An arginine projected from a helix at one end of the target site, next to a stretch of strands and loops that mixed aromatic and charged side chains. The target was a LytR/AlgR family response regulator transcription factor from an unclassified Algoriphagus, possibly a single domain of it. All structures and outcomes here came from a structural model, so the effects are likely but unverified predictions.

Target sequence: MDNKKANTSAIHNNLFIRENGCLIKIKIDEIEFINTEDVNLKIYLKSKQYTLRNPVKDLMRKLPENQFKKVHKFYIVNLKNIETIKRTEIKINRVIIPLSRHYYNEISTSIKKQTISRNQIQ

The starting design was a 92-residue helical minibinder: MNRKFFREMLRRVRELGELGAEEFERRVGVELAKFEWALVDAGLMSDENAEEVVLRRFEALAKKLREEGPVKDVEELERDFEKILEELERRQ

Co-folded model of the target and the binder:
Amino acid sequence: MDNKKANTSAIHNNLFIRENGCLIKIKIDEIEFINTEDVNLKIYLKSKQYTLRNPVKDLMRKLPENQFKKVHKFYIVNLKNIETIKRTEIKINRVIIPLSRHYYNEISTSIKKQTISRNQIQ
Amino acid sequence: MNRKFFREMLRRVRELGELGAEEFERRVGVELAKFEWALVDAGLMSDENAEEVVLRRFEALAKKLREEGPVKDVEELERDFEKILEELERRQ
């Protein structure tokens, strides 16, 4: 079952977006977080950012299931790139992302299997 | 107690007013989360509707500051926060 999921669609971990008339390849694992506040989505990588004019659900359909989680009304994070999680914030790279109380339980559950010893997030 | 925490949060928000809009919004979001947890820990916030009211008012303020620049009307900010506190105390 899990070995048969269509992760082939993520072939080579790539997402293609259009910017300035060009298709640009983005490695999905290098995405750190996404800001969804504006009608234009902002996709952040370590050293650069891209703007996408699609609805957020279109973007999420092309991303691996369970790798990206909403943590705030305006922020989706890549779980692979999280450095620390507190009740109020998530650190990725050098950036502090707010963690809304509403989403805290969901993200805590998402990482529980990989949490050693006591629940350090609570 | 809540008034001291609220005034400290206002001070921090005013200090953030010279940041770029996105960094300002992120920092305000963290302060909002701290405020919400403080209310939960004190037993003053226990349902999703109260949380949404707080978040909406802070989000409206953040949007206004993004469109108009750093905080220039401290009195309006203080009035908005006091209304939020009154709403939360009324829901106890």

The binder's helix 2 ran from the target's K42 and Y44, past P98 and T88, to that arginine, R101, which the binder's W37 and V40 lay against. Helix 3 added salt bridges to the target's E37, K73 and R101. Each mutant was made from, and compared with, the best design so far, called the reference.

## Mutant 1: position 22

With E to D at position 22, predicted binding was unchanged. The shorter acid on helix 2 kept both the salt bridge to the target's K42 and the hydrogen bond to its Y44, so either length seemed able to reach. The starting design remained the reference.

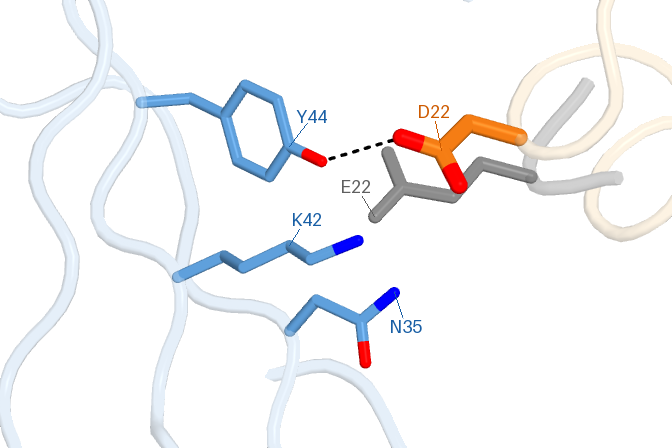
E to D at position 22 beside the target's N35, K42 and Y44, with the old side chain gray, the new one orange and target residues blue. Throughout, dashed lines are the polar contacts of just the one model drawn; the discussion ignores those that don't recur across predictions.

## Mutant 2: positions 33 and 41

The pairing of A to Q at position 33 with D to E at position 41 was inferior by the score. In the reference, these helix 2 residues rested on the target's T88 and formed a salt bridge with its R87, respectively. The mutant could not be placed reliably on the target, leaving its contacts unknown, and was dropped.

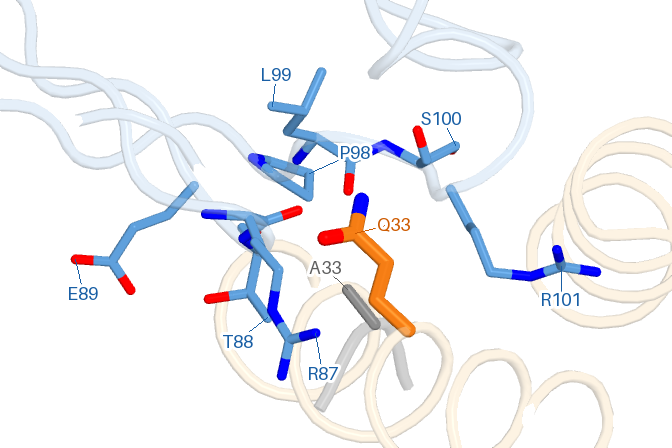
A to Q at position 33, laid onto the earlier pose near the target's T88, P98 and R101.

## Mutant 3: position 41

On its own, D to E at position 41 left predicted binding unchanged and was not kept. The longer acid still paired with the target's R87. This pointed to Q33 as the likely trouble in the previous mutant, perhaps because the space against the target's T88 suited only a small side chain.

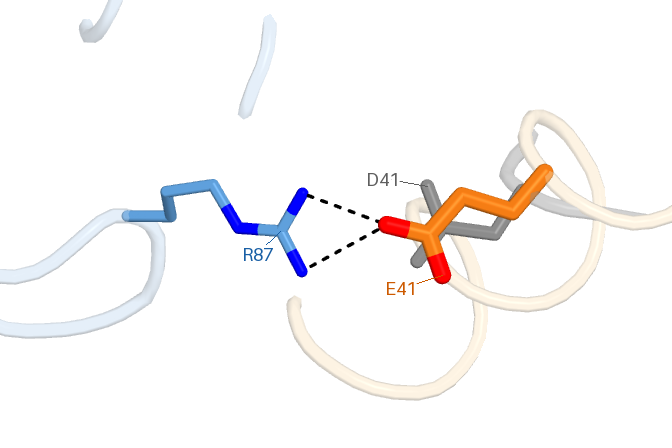
D to E at position 41, with the target's R87.

## Mutant 4: position 45

M to Q at position 45 made no real difference to predicted binding. The methionine, in the loop after helix 2, only grazed the target's R101, and glutamine found no lasting partner. There had been little to lose, and the reference stood.

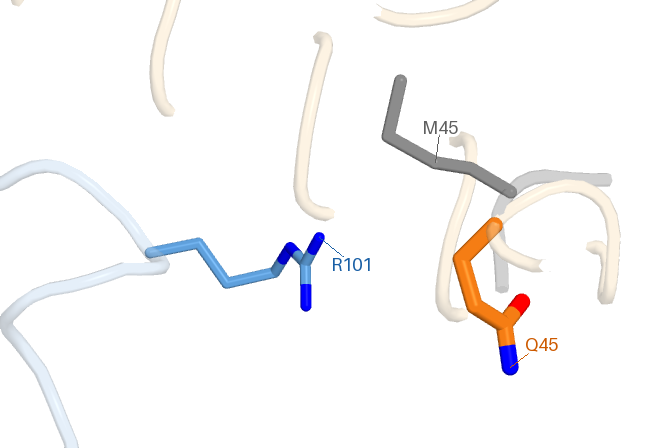
M to Q at position 45, with the target's R101.

## Mutant 5: positions 12 and 47

Together, R to K at position 12 and D to E at position 47 were predicted to improve binding. Position 12, on helix 1, had no persistent target contact either way. On helix 3, D47 had scarcely reached the target's R101, whereas the longer E47 lay against it and formed a salt bridge, as the binder's E51 lost its own.

The binder's F58 also settled onto the target's H72 and F74, and its E59 onto F74. The added reach at 47 was a plausible cause, but neither mutation was tested alone. Both entered the reference.

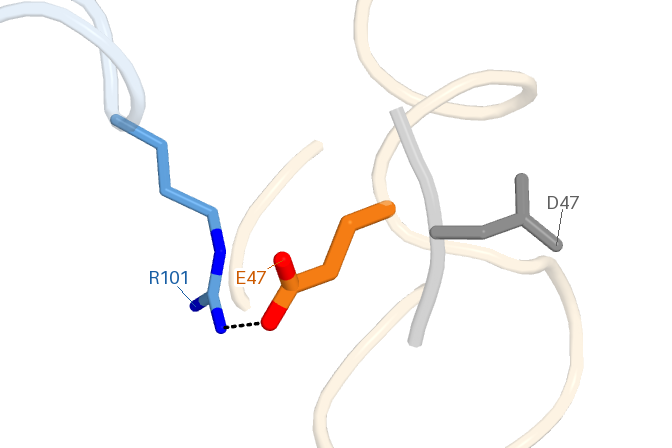
D to E at position 47, with the target's R101.

## Mutant 6: position 40

Predicted binding was reduced by V to Q at position 40. Both residues, on helix 2, lay against the target's R101, but in the mutant the binder's F58 came away from the target's H72 and F74. A longer, polar side chain may have altered how the helices sat. Valine was retained.

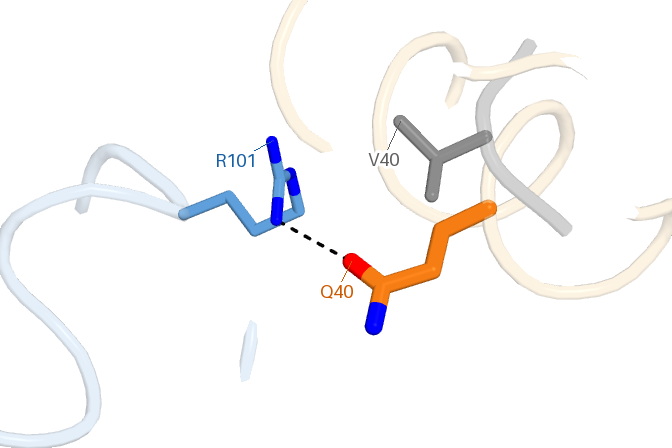
V to Q at position 40, with the target's R101.

## Mutant 7: position 62

A to R at position 62 was predicted to boost binding. Alanine on helix 3 had hardly met the target's E37 and F74. Arginine spanned the gap, pairing its charge with E37 and resting against F74, which probably explained the gain.

Elsewhere, the binder's R27 reached the target's I96, and its E36 moved from the target's R101 to S100. The binder's D41 lost the target's R87, and its F58 lost H72. This mutant became the reference.

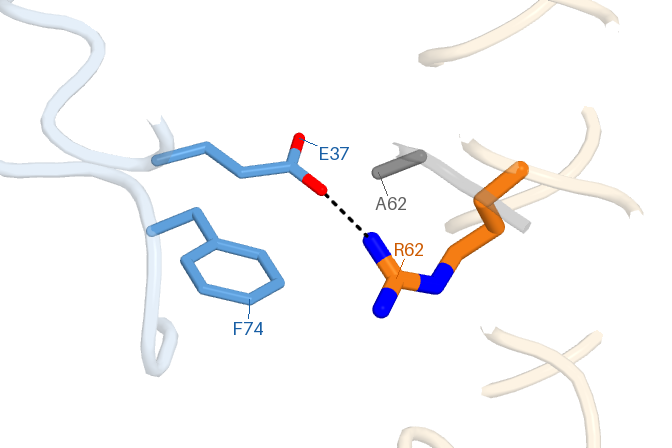
A to R at position 62, with the target's E37 and F74.

## Mutant 8: position 55

L to D at position 55 was predicted to impair binding. The leucine on helix 3 had covered the target's H72, K73 and F74, while aspartate held none of them. Contacts shifted elsewhere, including a restored salt bridge from the binder's D41 to the target's R87, but apparently did not make up for the lost nonpolar packing. Leucine stayed.

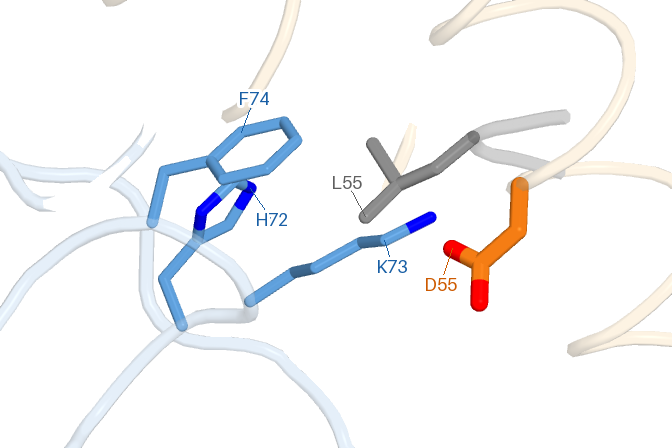
L to D at position 55, with the target's H72, K73 and F74.

## Mutant 9: position 44

The mutant with L to E at position 44 was far superior by the score. Neither side chain at this loop position held a contact with the target, so the local contacts did not explain the gain.

The binder's E25 traded an unfavorable approach to the target's E37 for a hydrogen bond to Y75. Its E36 returned from the target's S100 to R101, and its D41 regained the target's R87. The loop may have influenced how the binder sat. E44 was carried forward.

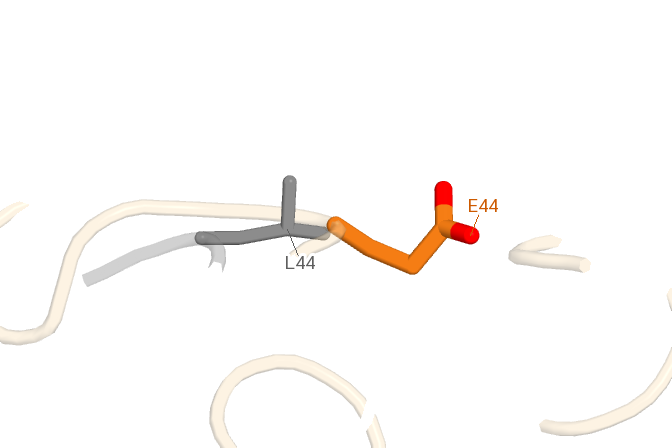
L to E at position 44, with the old binder laid onto the new pose and no target residue close enough to draw.

## Mutant 10: position 36

After E to D at position 36, predicted binding was greatly reduced. Glutamate on helix 2 had lain against the target's R101, and aspartate did so too, even adding a salt bridge. The binder's R62 also gained one with the target's E37.

However, the binder's E25 left the target's Y75 and again approached the like-charged E37, while the binder's L55 and F58 lost the target's K73 and H72, respectively. The shorter acid may have drawn the binder into a poorer overall fit, and it was discarded.

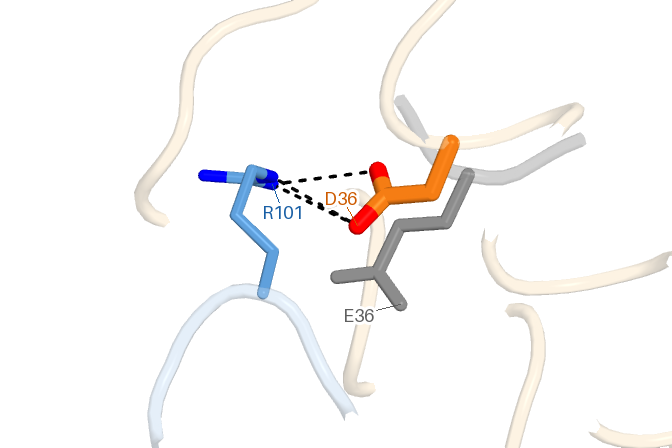
E to D at position 36, with the target's R101.

## Mutant 11: position 57

R to M at position 57 was superior by the score. This helix 3 position made no stable target contact before or after. The one addition was a hydrogen bond from the binder's E25 to the target's N35, so any benefit was presumably indirect. M57 joined the reference.

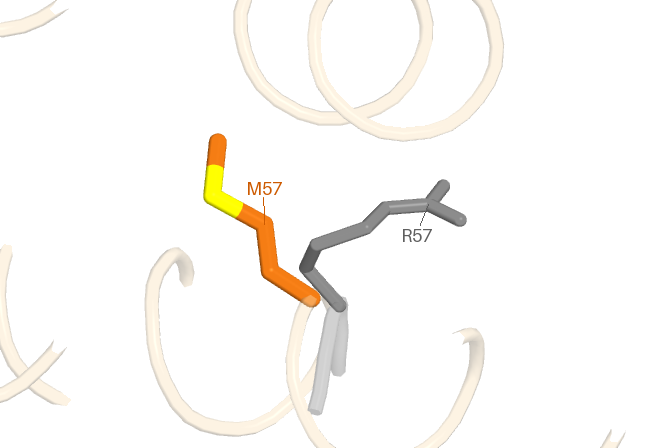
R to M at position 57, with no target residue close enough to draw.

## Mutant 12: position 22

Repeated on the current reference, E to D at position 22 again left predicted binding unchanged. Aspartate kept the salt bridge to the target's K42 and the hydrogen bond to Y44, giving up only some packing on that tyrosine. Glutamate remained.

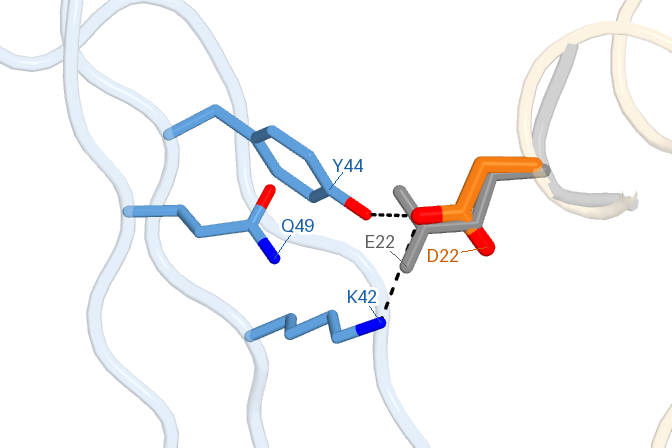
E to D at position 22, with the target's K42, Y44 and Q49.

## Mutant 13: position 66

Predicted binding held level with R to L at position 66. Arginine on helix 3 had lain against the target's E37 in a salt bridge, and leucine merely brushed it. The binder's E25 also lost its hydrogen bond to the target's N35. Neither interaction appeared essential, though the reference kept R66.

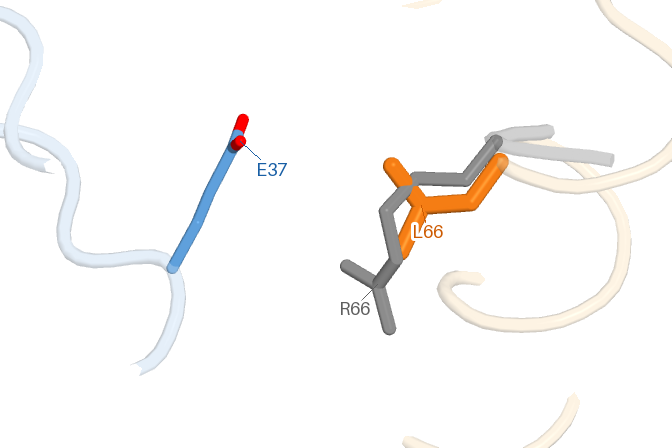
R to L at position 66, with the target's E37.

## Mutant 14: position 22

E to H at position 22 was about equal to the reference by the score. Histidine packed against the target's K42 and hydrogen-bonded to it, but lost the salt bridge and the contacts with Y44. A negative charge seemed optional here. The mutation was not adopted.

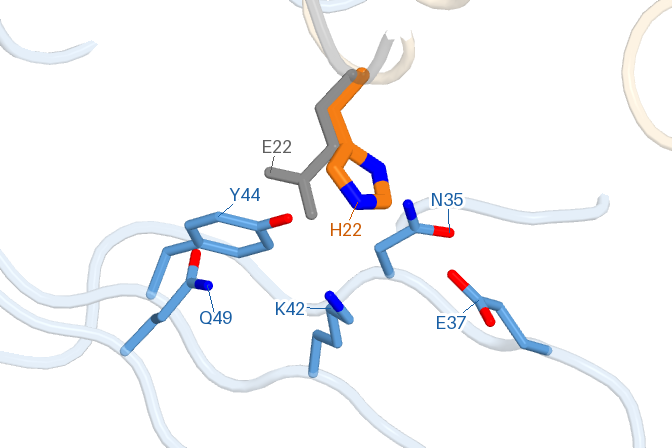
E to H at position 22, near the target's K42, Y44 and Q49.

## Mutant 15: positions 33 and 37

Combining A to N at position 33 with W to Y at position 37 was predicted to diminish binding sharply. On helix 2, alanine had sat against the target's T88, while tryptophan hydrogen-bonded to the backbone of the target's R87 and packed among R87, R101 and Y104.

The model found no dependable placement for this mutant, which was dropped. Crowding at 33, loss of the broad indole ring and its NH donor, or both could have been responsible.

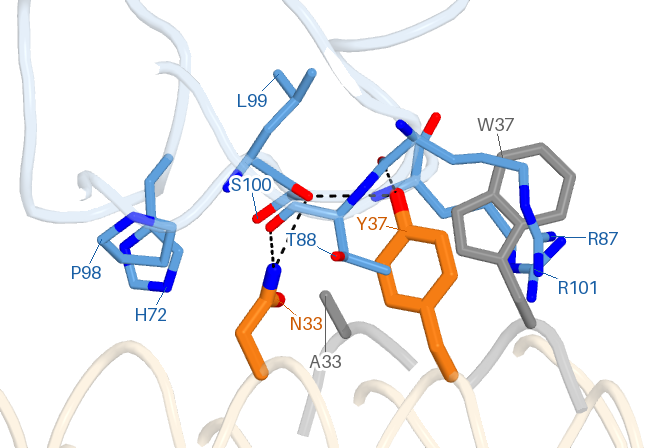
W to Y at position 37 and A to N at position 33, near the target's R87, T88 and R101.

## Mutant 16: position 22

With E to Y at position 22, predicted binding stayed much the same. Tyrosine only rested on the target's K42, with neither of glutamate's polar bonds. Since D, H and Y were all tolerated, this edge of the interface appeared undemanding. The reference was left as it was.

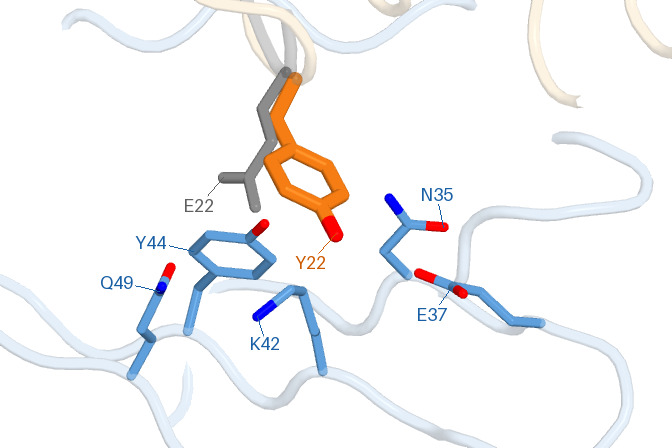
E to Y at position 22, near the target's K42, Y44 and Q49.

## Mutant 17: position 62

R to K at position 62 had no appreciable effect on predicted binding. By now, the arginine hydrogen-bonded to the target's N35 and the backbone of T36 while lying on F74. Lysine kept F74 but turned to the target's E37 for packing and a salt bridge, as the binder's R66 lost its packing there. Either long, basic side chain seemed to serve, and arginine was retained.

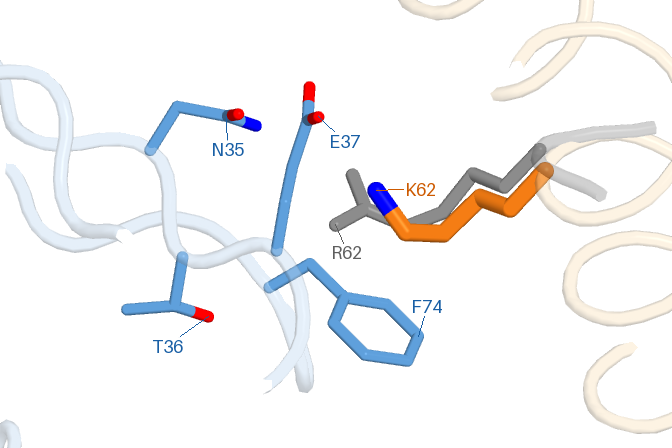
R to K at position 62, with the target's N35, T36, E37 and F74.

## Mutant 18: positions 25 and 58

Predicted binding was reduced when E to W at position 25 was combined with F to H at position 58. On helix 2, tryptophan exchanged hydrogen bonds to the target's N35 and Y75 for packing on E37, F74 and Y75. On helix 3, histidine replaced packing on the target's H72 and F74 with a hydrogen bond to H72.

The binder's R27 gained the target's I96, but its R62 lost the target's N35, T36 and F74, perhaps displaced by the bulky tryptophan. The two mutations could not be judged separately, and neither was kept.

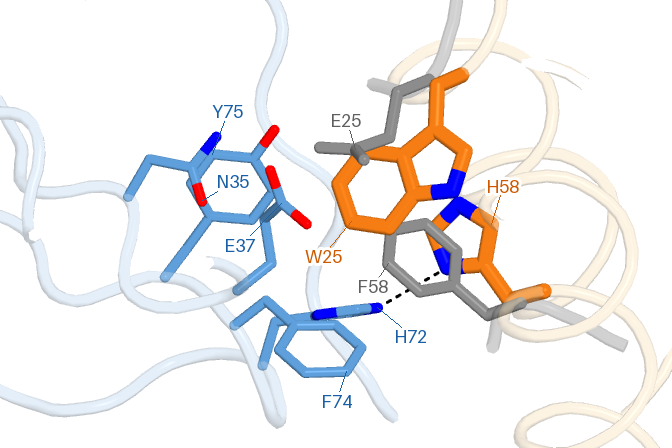
E to W at position 25 and F to H at position 58, with the target's N35, E37, H72, F74 and Y75.

## Mutant 19: position 59

E to Q at position 59 left predicted binding essentially unchanged and was not adopted. The neutral amide on helix 3 lost the salt bridge to the target's K73 but still lay on F74, and the binder's R66 stopped packing against the target's E37. The charge at 59 apparently mattered little.

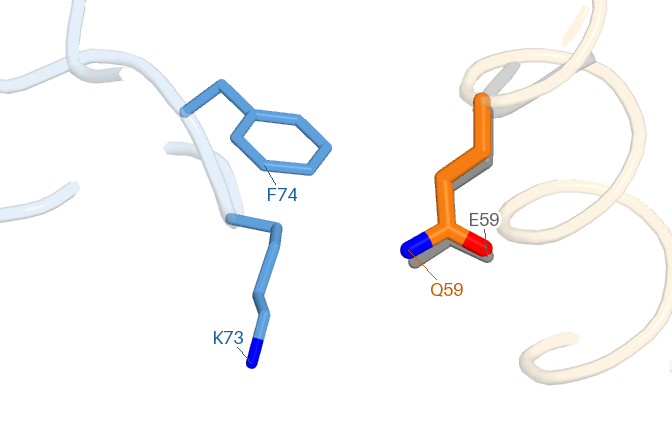
E to Q at position 59, with the target's K73 and F74.

## What the predictions favored

The best design was mutant 11, far superior to the start by the score and with a confidently modelled interface. It carried K12, E44, E47, M57 and R62.

Final sequence: MNRKFFREMLRKVRELGELGAEEFERRVGVELAKFEWALVDAGEMSEENAEEVVLRMFEALRKKLREEGPVKDVEELERDFEKILEELERRQ

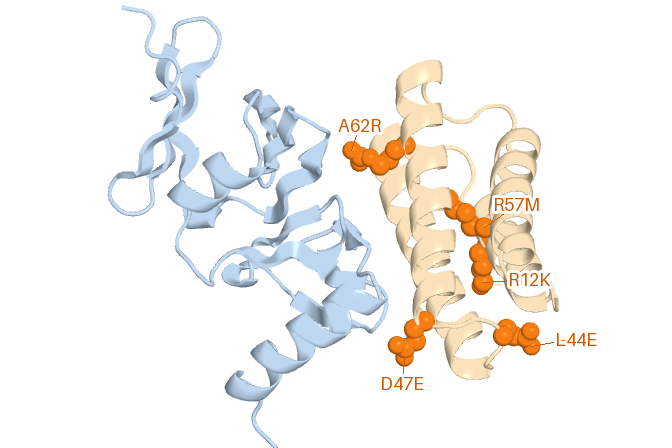
The final complex, with the target pale blue, the binder pale orange and the side chains that differ from the start as orange spheres.

Around the target's R101, the predictions favored a binder with glutamate at 36 and a compact, nonpolar valine at 40, supported by glutamate at 47. Either acid at 41 could pair with the target's R87. Tryptophan at 37 and a small residue at 33 were best preserved, though neither was changed alone. The binder's R26 and V30, both against the target's P98, went untested.

Around the target's H72, K73 and F74, the predictions favored nonpolar cover from the binder's L55, and probably F58, with a long, basic residue at 62. The binder's E25 fitted best when turned toward the target's Y75 and away from E37. Glutamate at 44 and methionine at 57 helped without direct contact, whereas the salt bridges from 22, 59 and 66 were individually dispensable.

The changes to avoid were aspartate at 36 or 55, glutamine at 40 and, less certainly, a larger residue at 33 or the pairing of W25 with H58. An added salt bridge did not ensure better predicted binding when packing and hydrogen bonds were lost elsewhere.